# Substitutions in a minibinder against a histidine kinase

The target is a histidine kinase from Coriobacteriia.

Target sequence: MTNDQTAMLARYGIDYAEAMERFCGNESLFARIAVKYLDDPHVDALEAAMASGDAAAAEREAHSLKGVAGNLSFVRLYDLAARVTDALRANDIDSARTLMPDLRESHVAVLEALKNLEEWGLSTSMR

Starting binder sequence: PSPFERRLQGNFDDFFALLELIPPDDTALMTEAFEMSVRRARNLLRRAVARGELGDEFTAEDLERFLARQRRRFERFLRRRAEEARQ

Folding the sequences together gives this model.
Amino acid sequence: MTNDQTAMLARYGIDYAEAMERFCGNESLFARIAVKYLDDPHVDALEAAMASGDAAAAEREAHSLKGVAGNLSFVRLYDLAARVTDALRANDIDSARTLMPDLRESHVAVLEALKNLEEWGLSTSMR
Amino acid sequence: PSPFERRLQGNFDDFFALLELIPPDDTALMTEAFEMSVRRARNLLRRAVARGELGDEFTAEDLERFLARQRRRFERFLRRRAEEARQ
């Protein structure tokens, strides 16, 4: 991974250095797990729960998203999911709702980064 | 448990949540990821010892007992995922 590629991931909200500390430098393992996020349902489920007024479901989905994002070093998404989780725990639905556009934006940025991992020098193929 | 062990436990709880991303039939990827989490835990202890941060608070023997518990947890997790793969 070059410095330019690491800086590119950072613009999409992915802290590659933190990820490599967690993954013991195994770039391929990180990439193979991270691409599974392309099918992660938590953001859509969180938005649906928010729209239906189901605060308990929204909190569970936000908390799950926070865990996934934290483990994959999606640092902006992690921060937003944590703030949404905290707002929902405080029964502050308005603050949670206010954060959701930024959370969706970060999620989309992460998806874009993951679709281009091989172009950015990460192998998603098992060796 | 010591502060170091509580940190390890939190790391493994987060790790098991991450494994839910992996399709239930991809046992090889889940196993590779688990072995990496084990390696990370050993690296964390080695670094903490080298920096003098633990004294006798948490030993290598304590780590191996902790990791044995996490391996049994992982075996239970894989059995559950195998049931999901059949559905």

All structures and binding outcomes here are computed predictions, not measurements.

## Step 1: D14L and D26G

Binder Asp14, in helix 1, makes a backbone hydrogen bond to target Asn71, while binder Asp26, in a loop, grazes target Lys36. Does the D14L/D26G variant bind more tightly than the starting design, our first baseline?

Prediction: No; binding is much weaker. No reliable bound structure emerges, so contacts cannot tell us which substitution is responsible.

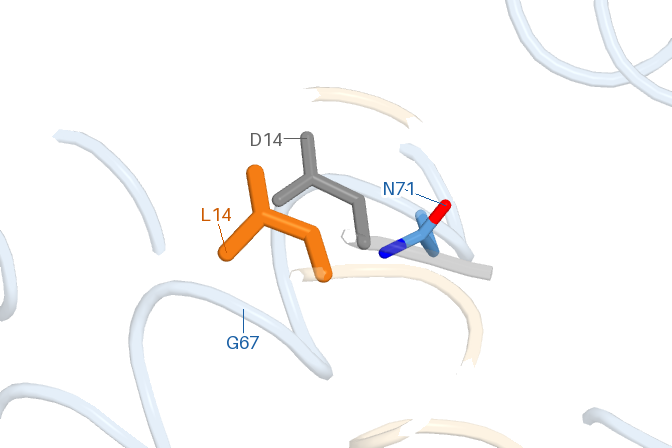
D14L beside target Gly67 and Asn71, with the old side chain gray, the new one orange and target residues blue. Dashes in these pictures mark polar contacts in a single prediction; the text goes by what most predictions agree on, which may be fewer bonds.

## Step 2: R40E

Binder Arg40, in helix 2, forms a salt bridge with target Glu21 and lies against target Cys24 and the like-charged Arg22. Does R40E bring about stronger binding than the baseline's?

Prediction: No, binding weakens. The glutamate pairs with target Arg22 but loses Glu21 and Cys24. With opposite charges adjacent on the target, reversing the binder's charge may just exchange one repulsion for another.

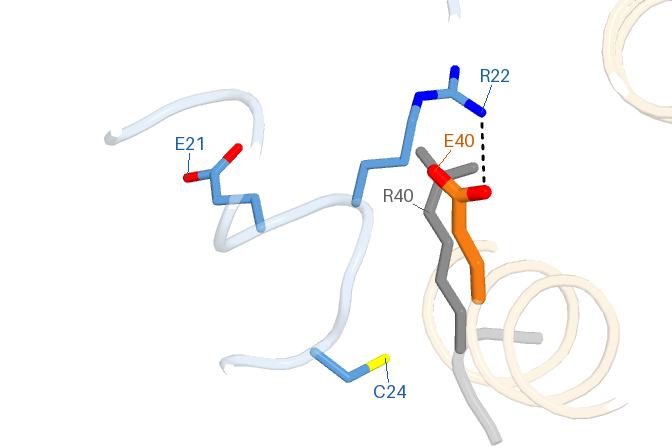
R40E with target Glu21, Arg22 and Cys24.

## Step 3: M36Y and N43R

In binder helix 2, Met36 rests against target Phe23, Cys24, Asn26 and Leu29, while Asn43 skims target Cys24. What happens to binding if we go with M36Y and N43R?

Prediction: Binding gets weaker. The tyrosine keeps those neighbors and hydrogen-bonds to the target backbone at Phe23 and Cys24, but binder Arg40 loses its salt bridge. The larger side chains may disturb the helix's fit.

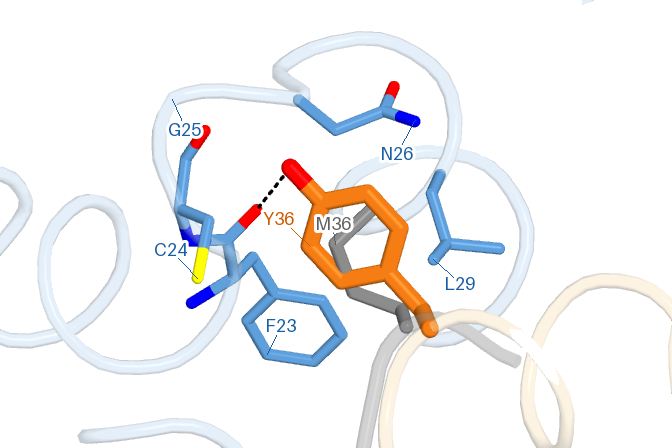
M36Y among target Phe23, Cys24, Asn26 and Leu29.

## Step 4: L21M and M36N

Binder Leu21, in helix 1, touches target Val68, and binder Met36 covers the patch around target Phe23. Does the L21M/M36N variant bind more tightly than the baseline?

Prediction: Yes, it binds more tightly and becomes the baseline. Binder Met21 reaches target Lys36, Tyr37, Val68 and Leu72, suggesting that its longer, flexible chain fits between the target's helices. Binder Asn36 hydrogen-bonds to the backbone of target Arg22 while still touching Phe23, Cys24 and Leu29. Either substitution could supply the gain.

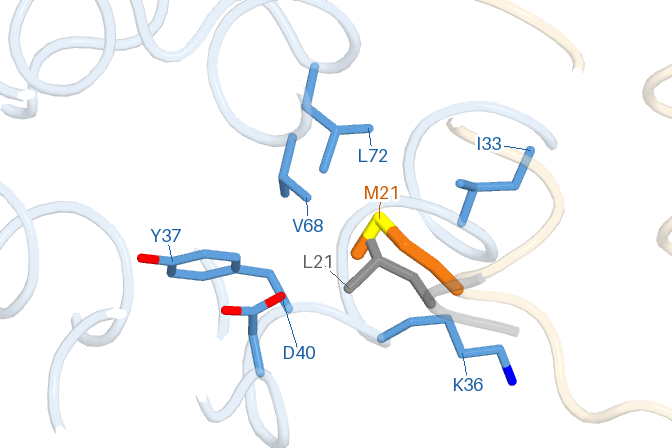
L21M among target Ile33, Lys36, Tyr37, Asp40, Val68 and Leu72.

## Step 5: N36H

Binder Asn36 bonds to the backbone of target Arg22 and touches Phe23, Cys24 and Leu29. Does N36H bring about stronger binding?

Prediction: No, binding weakens sharply. Histidine keeps the packing but bonds to the backbone of target Phe23 instead, and binder Arg40 loses its salt bridge. In this baseline, the ring may fit only at its neighbors' expense.

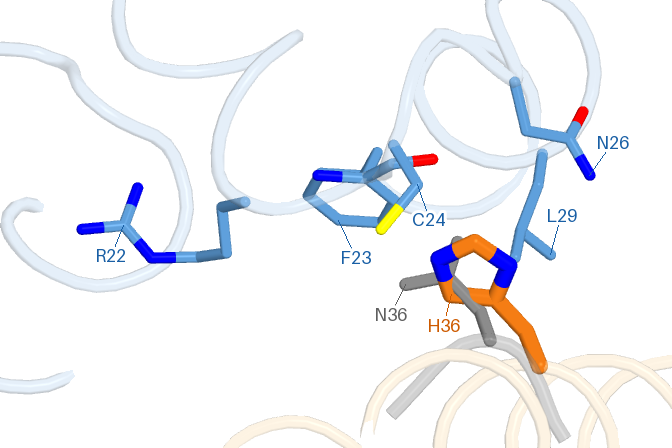
N36H with target Arg22, Phe23, Cys24 and Leu29.

## Step 6: R39P

Binder Arg39, in helix 2, only brushes the target loop residues Cys24 and Asn26. What happens to binding with R39P?

Prediction: Binding gets much weaker. Proline hardly reaches target Cys24, binder Asn36 loses that contact, and binder Arg40 parts from target Glu21. Lacking the amide hydrogen that holds helical turns together, proline probably distorts helix 2.

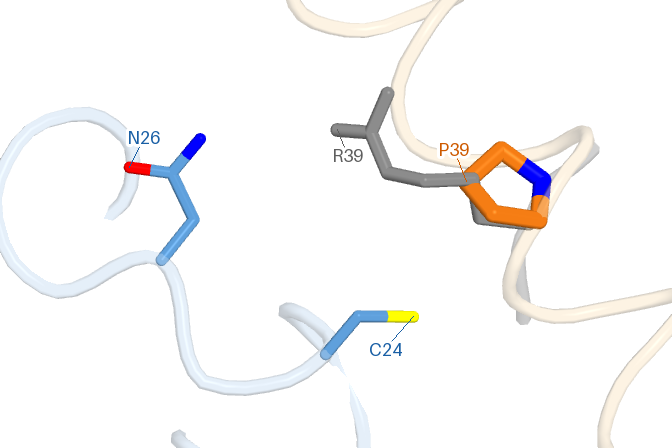
R39P near target Cys24 and Asn26.

## Step 7: L18Y and E32V

Binder Leu18, in helix 1, contacts target Ile33, Asn71 and Leu72. Binder Glu32, in helix 2, touches target Leu29 and forms a salt bridge with target Arg32. Does the L18Y/E32V variant bind more tightly than the baseline?

Prediction: No; binding is far weaker. Tyrosine loses target Leu72, and valine keeps target Leu29 but cannot form the salt bridge. The lost charge pair, excess bulk at binder position 18, or both may be responsible.

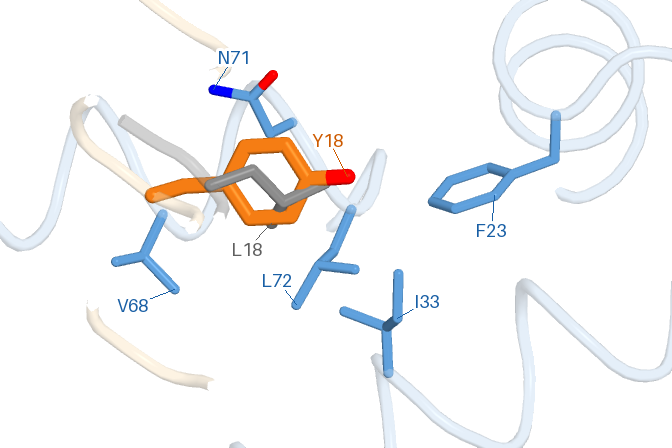
L18Y among target Phe23, Ile33, Val68, Asn71 and Leu72.

## Step 8: L29F

Binder Leu29, in helix 2, nestles against target Arg32 and Ile33. Does L29F bring about stronger binding than the baseline's?

Prediction: No, binding weakens greatly. The binder cannot be placed with confidence. Both side chains are hydrophobic, so the ring's size or shape may be the problem, though no contacts confirm this.

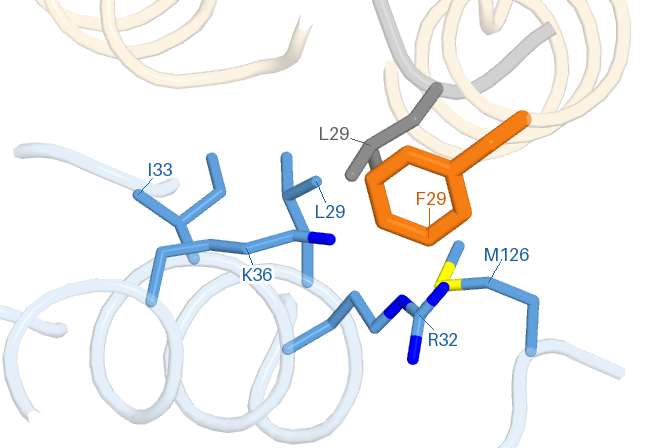
L29F with target Leu29, Arg32, Ile33 and Lys36.

## Step 9: R40Y

Binder Arg40 still pairs with target Glu21, close against target Cys24 and the positive Arg22. What happens to binding if we go with R40Y?

Prediction: It improves, and R40Y joins the baseline. Tyrosine lies against target Glu21 and Arg22, and a neutral ring plausibly suits this pair because neither charge repels it. Contacts also shift in helix 1, where binder Leu18 gains target Val68 and binder Met21 loses target Leu72.

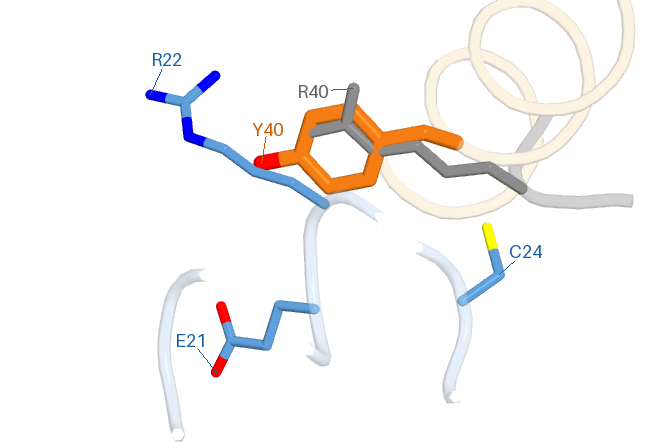
R40Y beside target Glu21, Arg22 and Cys24.

## Step 10: E32F and Y40D

Binder Glu32 touches target Leu29 and pairs with target Arg32, while binder Tyr40 covers target Glu21 and Arg22. Does the E32F/Y40D variant bind more tightly than the baseline?

Prediction: No; binding is much weaker. Without a dependable structure, we can only suspect the removal of a salt bridge or the arrival of an acid near target Glu21.

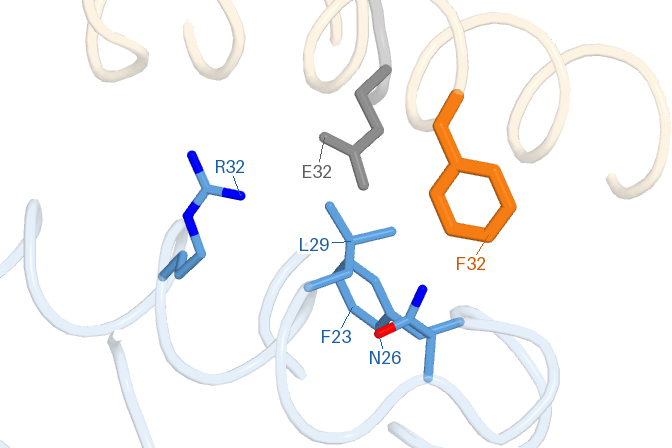
E32F with target Phe23, Asn26, Leu29 and Arg32.

## Step 11: A17S and N36V

Binder Ala17, in helix 1, lightly touches target Ser64, Gly67 and Val68. Binder Asn36 bonds to the backbone of target Arg22 and contacts Phe23 and Leu29. Do A17S and N36V bring about stronger binding?

Prediction: No; binding roughly matches the baseline, which we keep. Serine settles against target Ser64 and Gly67, while valine retains target Phe23 and Leu29 without the hydrogen bond. That bond may be dispensable, or serine may compensate.

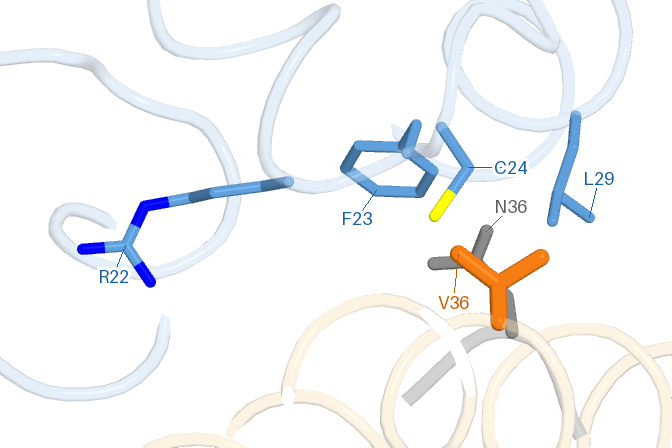
N36V with target Arg22, Phe23, Cys24 and Leu29.

## Step 12: F15L and L18S

In binder helix 1, Phe15 grazes target Asn71, and Leu18 contacts target Ile33, Val68, Asn71 and Leu72. What happens to binding with F15L and L18S?

Prediction: It improves, and both substitutions enter the baseline. Binder Ser18 gives up the hydrophobic contacts and hydrogen-bonds to target Asn71, while binder Leu15 remains peripheral. Binder Asp14 trades its backbone hydrogen bond for packing against target Gly70 and Asn71. Smaller side chains may seat helix 1 better, although neither substitution is tested alone.

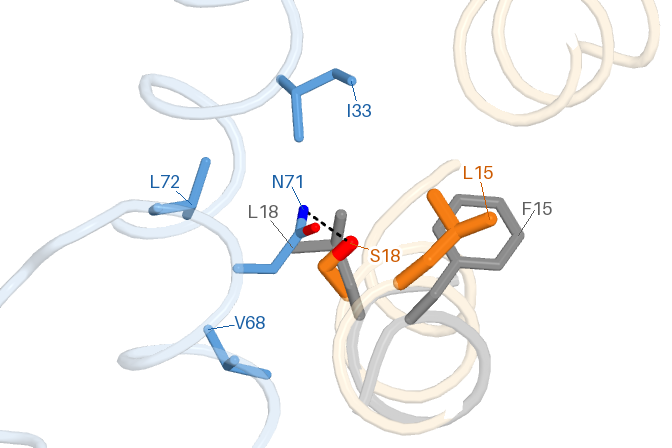
L18S and F15L with target Ile33, Val68, Asn71 and Leu72.

## Step 13: D14T and P23E

Binder Asp14 now rests on target Gly67, Gly70 and Asn71, and binder Pro23, in a loop, just reaches target Lys36. Does the D14T/P23E variant bind more tightly than the baseline?

Prediction: No; binding is far weaker. The binder docks differently, with threonine on target Arg22 and glutamate paired with target Arg32. The new salt bridge apparently cannot make up for displacing helix 1.

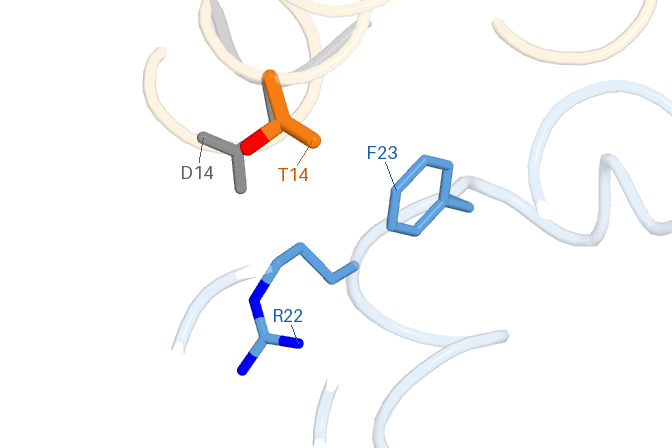
D14T near target Arg22 and Phe23, with the old binder laid onto the new pose.

## Step 14: A17M and N36Y

Binder Ala17 touches target Gly67, and binder Asn36 engages target Arg22, Phe23 and Leu29. Do A17M and N36Y bring about stronger binding?

Prediction: No; binding is about level with the baseline, which stays. Methionine contacts target Ser64 and Gly67. Tyrosine lies against target Cys24, Asn26 and Leu29 and hydrogen-bonds to Asn26. Unlike in steps 3 and 5, there is no binder Arg40 to disturb, which may explain why a ring is tolerated.

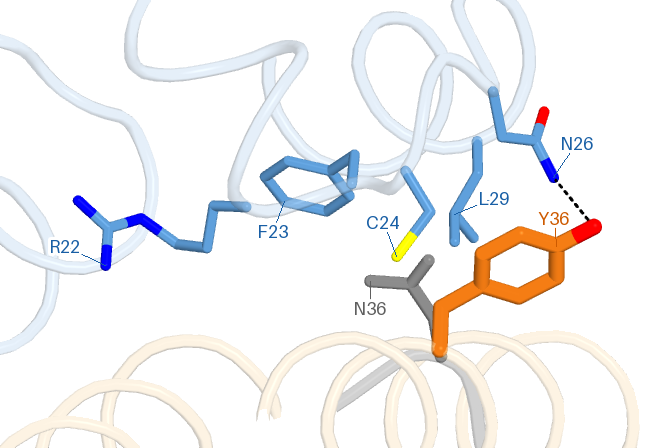
N36Y among target Arg22, Phe23, Cys24, Asn26 and Leu29.

## Step 15: D14N and N43M

Binder Asp14 sits against target Gly67, Gly70 and Asn71, while binder Asn43 skims target Cys24. What happens to binding if we go with D14N and N43M?

Prediction: Nothing really; it is roughly unchanged, and the baseline stands. Asparagine keeps aspartate's contacts, and methionine only brushes target Glu21. Shape may matter more than charge at binder position 14.

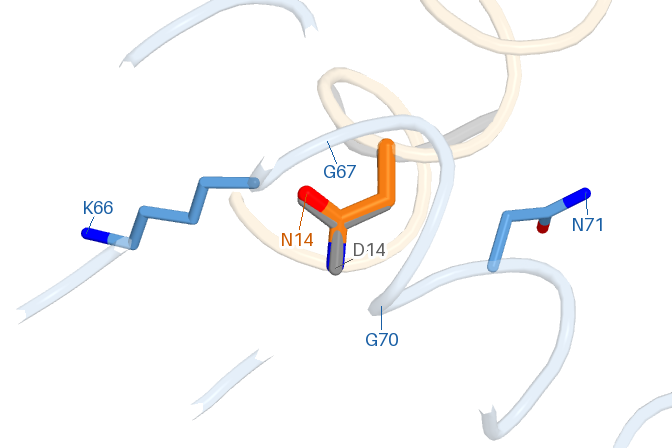
D14N beside target Lys66, Gly67, Gly70 and Asn71.

## Step 16: D14H and L29H

Binder Asp14 contacts target Gly67, Gly70 and Asn71, and binder Leu29 leans on target Arg32 and Ile33. Does the D14H/L29H variant bind more tightly than the baseline?

Prediction: No; binding is much weaker. The binder is repositioned, with its His14 on target Arg22 and Phe23. Its His29 hydrogen-bonds to target Ser28 and Arg32 but leaves Ile33. One or both rings probably fit the previous arrangement poorly.

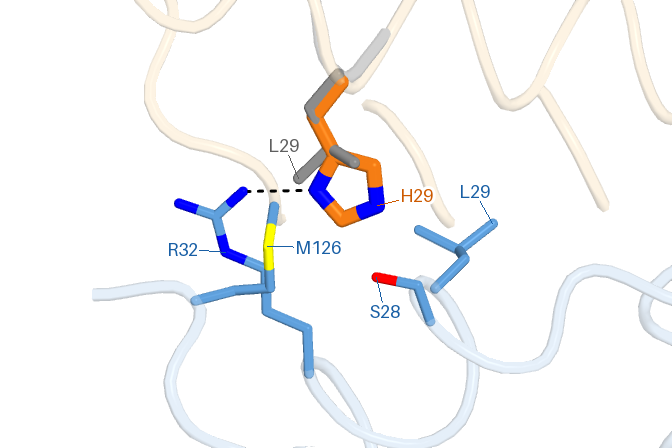
L29H near target Ser28, Leu29 and Arg32, with the old binder laid onto the new pose.

## Step 17: R39L and R65E

Binder Arg39 touches target Cys24, while binder Arg65, in helix 3, has no lasting contact with the target. Do R39L and R65E bring about stronger binding?

Prediction: No; binding essentially matches the baseline, and neither is kept. Leucine also touches target Cys24 and glutamate stays off the interface, though binder Leu29 loses target Ile33. Binder position 39 seems to need a helix-compatible residue more than a charge.

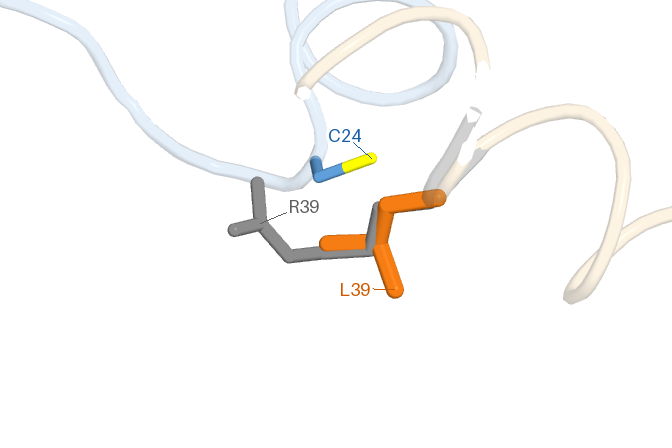
R39L beside target Cys24.

## What this target wants from a binder

The best design is the baseline from step 12, carrying F15L, L18S, L21M, M36N and R40Y. It is predicted to bind far better than the start, with a confidently modelled interface.

Final binder sequence: PSPFERRLQGNFDDLFASLEMIPPDDTALMTEAFENSVRYARNLLRRAVARGELGDEFTAEDLERFLARQRRRFERFLRRRAEEARQ

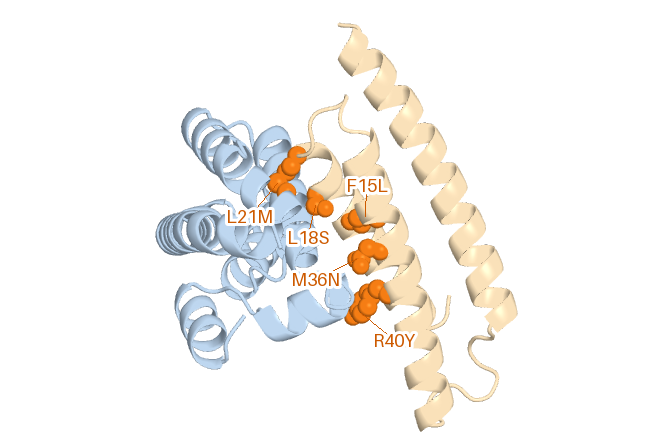
The final complex, with the target pale blue, the binder pale orange and side chains that differ from the start as orange spheres.

On binder helix 1, the predictions favor aspartate or asparagine at 14, against target Gly67, Gly70 and Asn71. They also favor a small hydrogen-bonding serine at 18, facing target Asn71, and a flexible methionine at 21, reaching target Lys36, Tyr37, Asp40 and Val68. Each of these two arrives with another substitution, so its own share is uncertain.

On binder helix 2, they favor leucine at 29 against target Arg32 and Ile33, glutamate at 32 paired with target Arg32, and a neutral tyrosine at 40 across target Glu21 and Arg22. Binder Arg47 supplies a salt bridge to target Glu21. Binder Asn36 bonds to the target backbone, though valine and tyrosine are tolerated there in later paired variants.

The predictions argue most directly against phenylalanine at binder position 29, proline at 39, an acid at 40, and histidine at 36 alongside Arg40. Paired substitutions also caution against replacing binder Glu32 with a hydrophobic residue, or putting leucine, threonine or histidine at 14. A new hydrogen bond or salt bridge is best judged by what happens to the rest of the interface.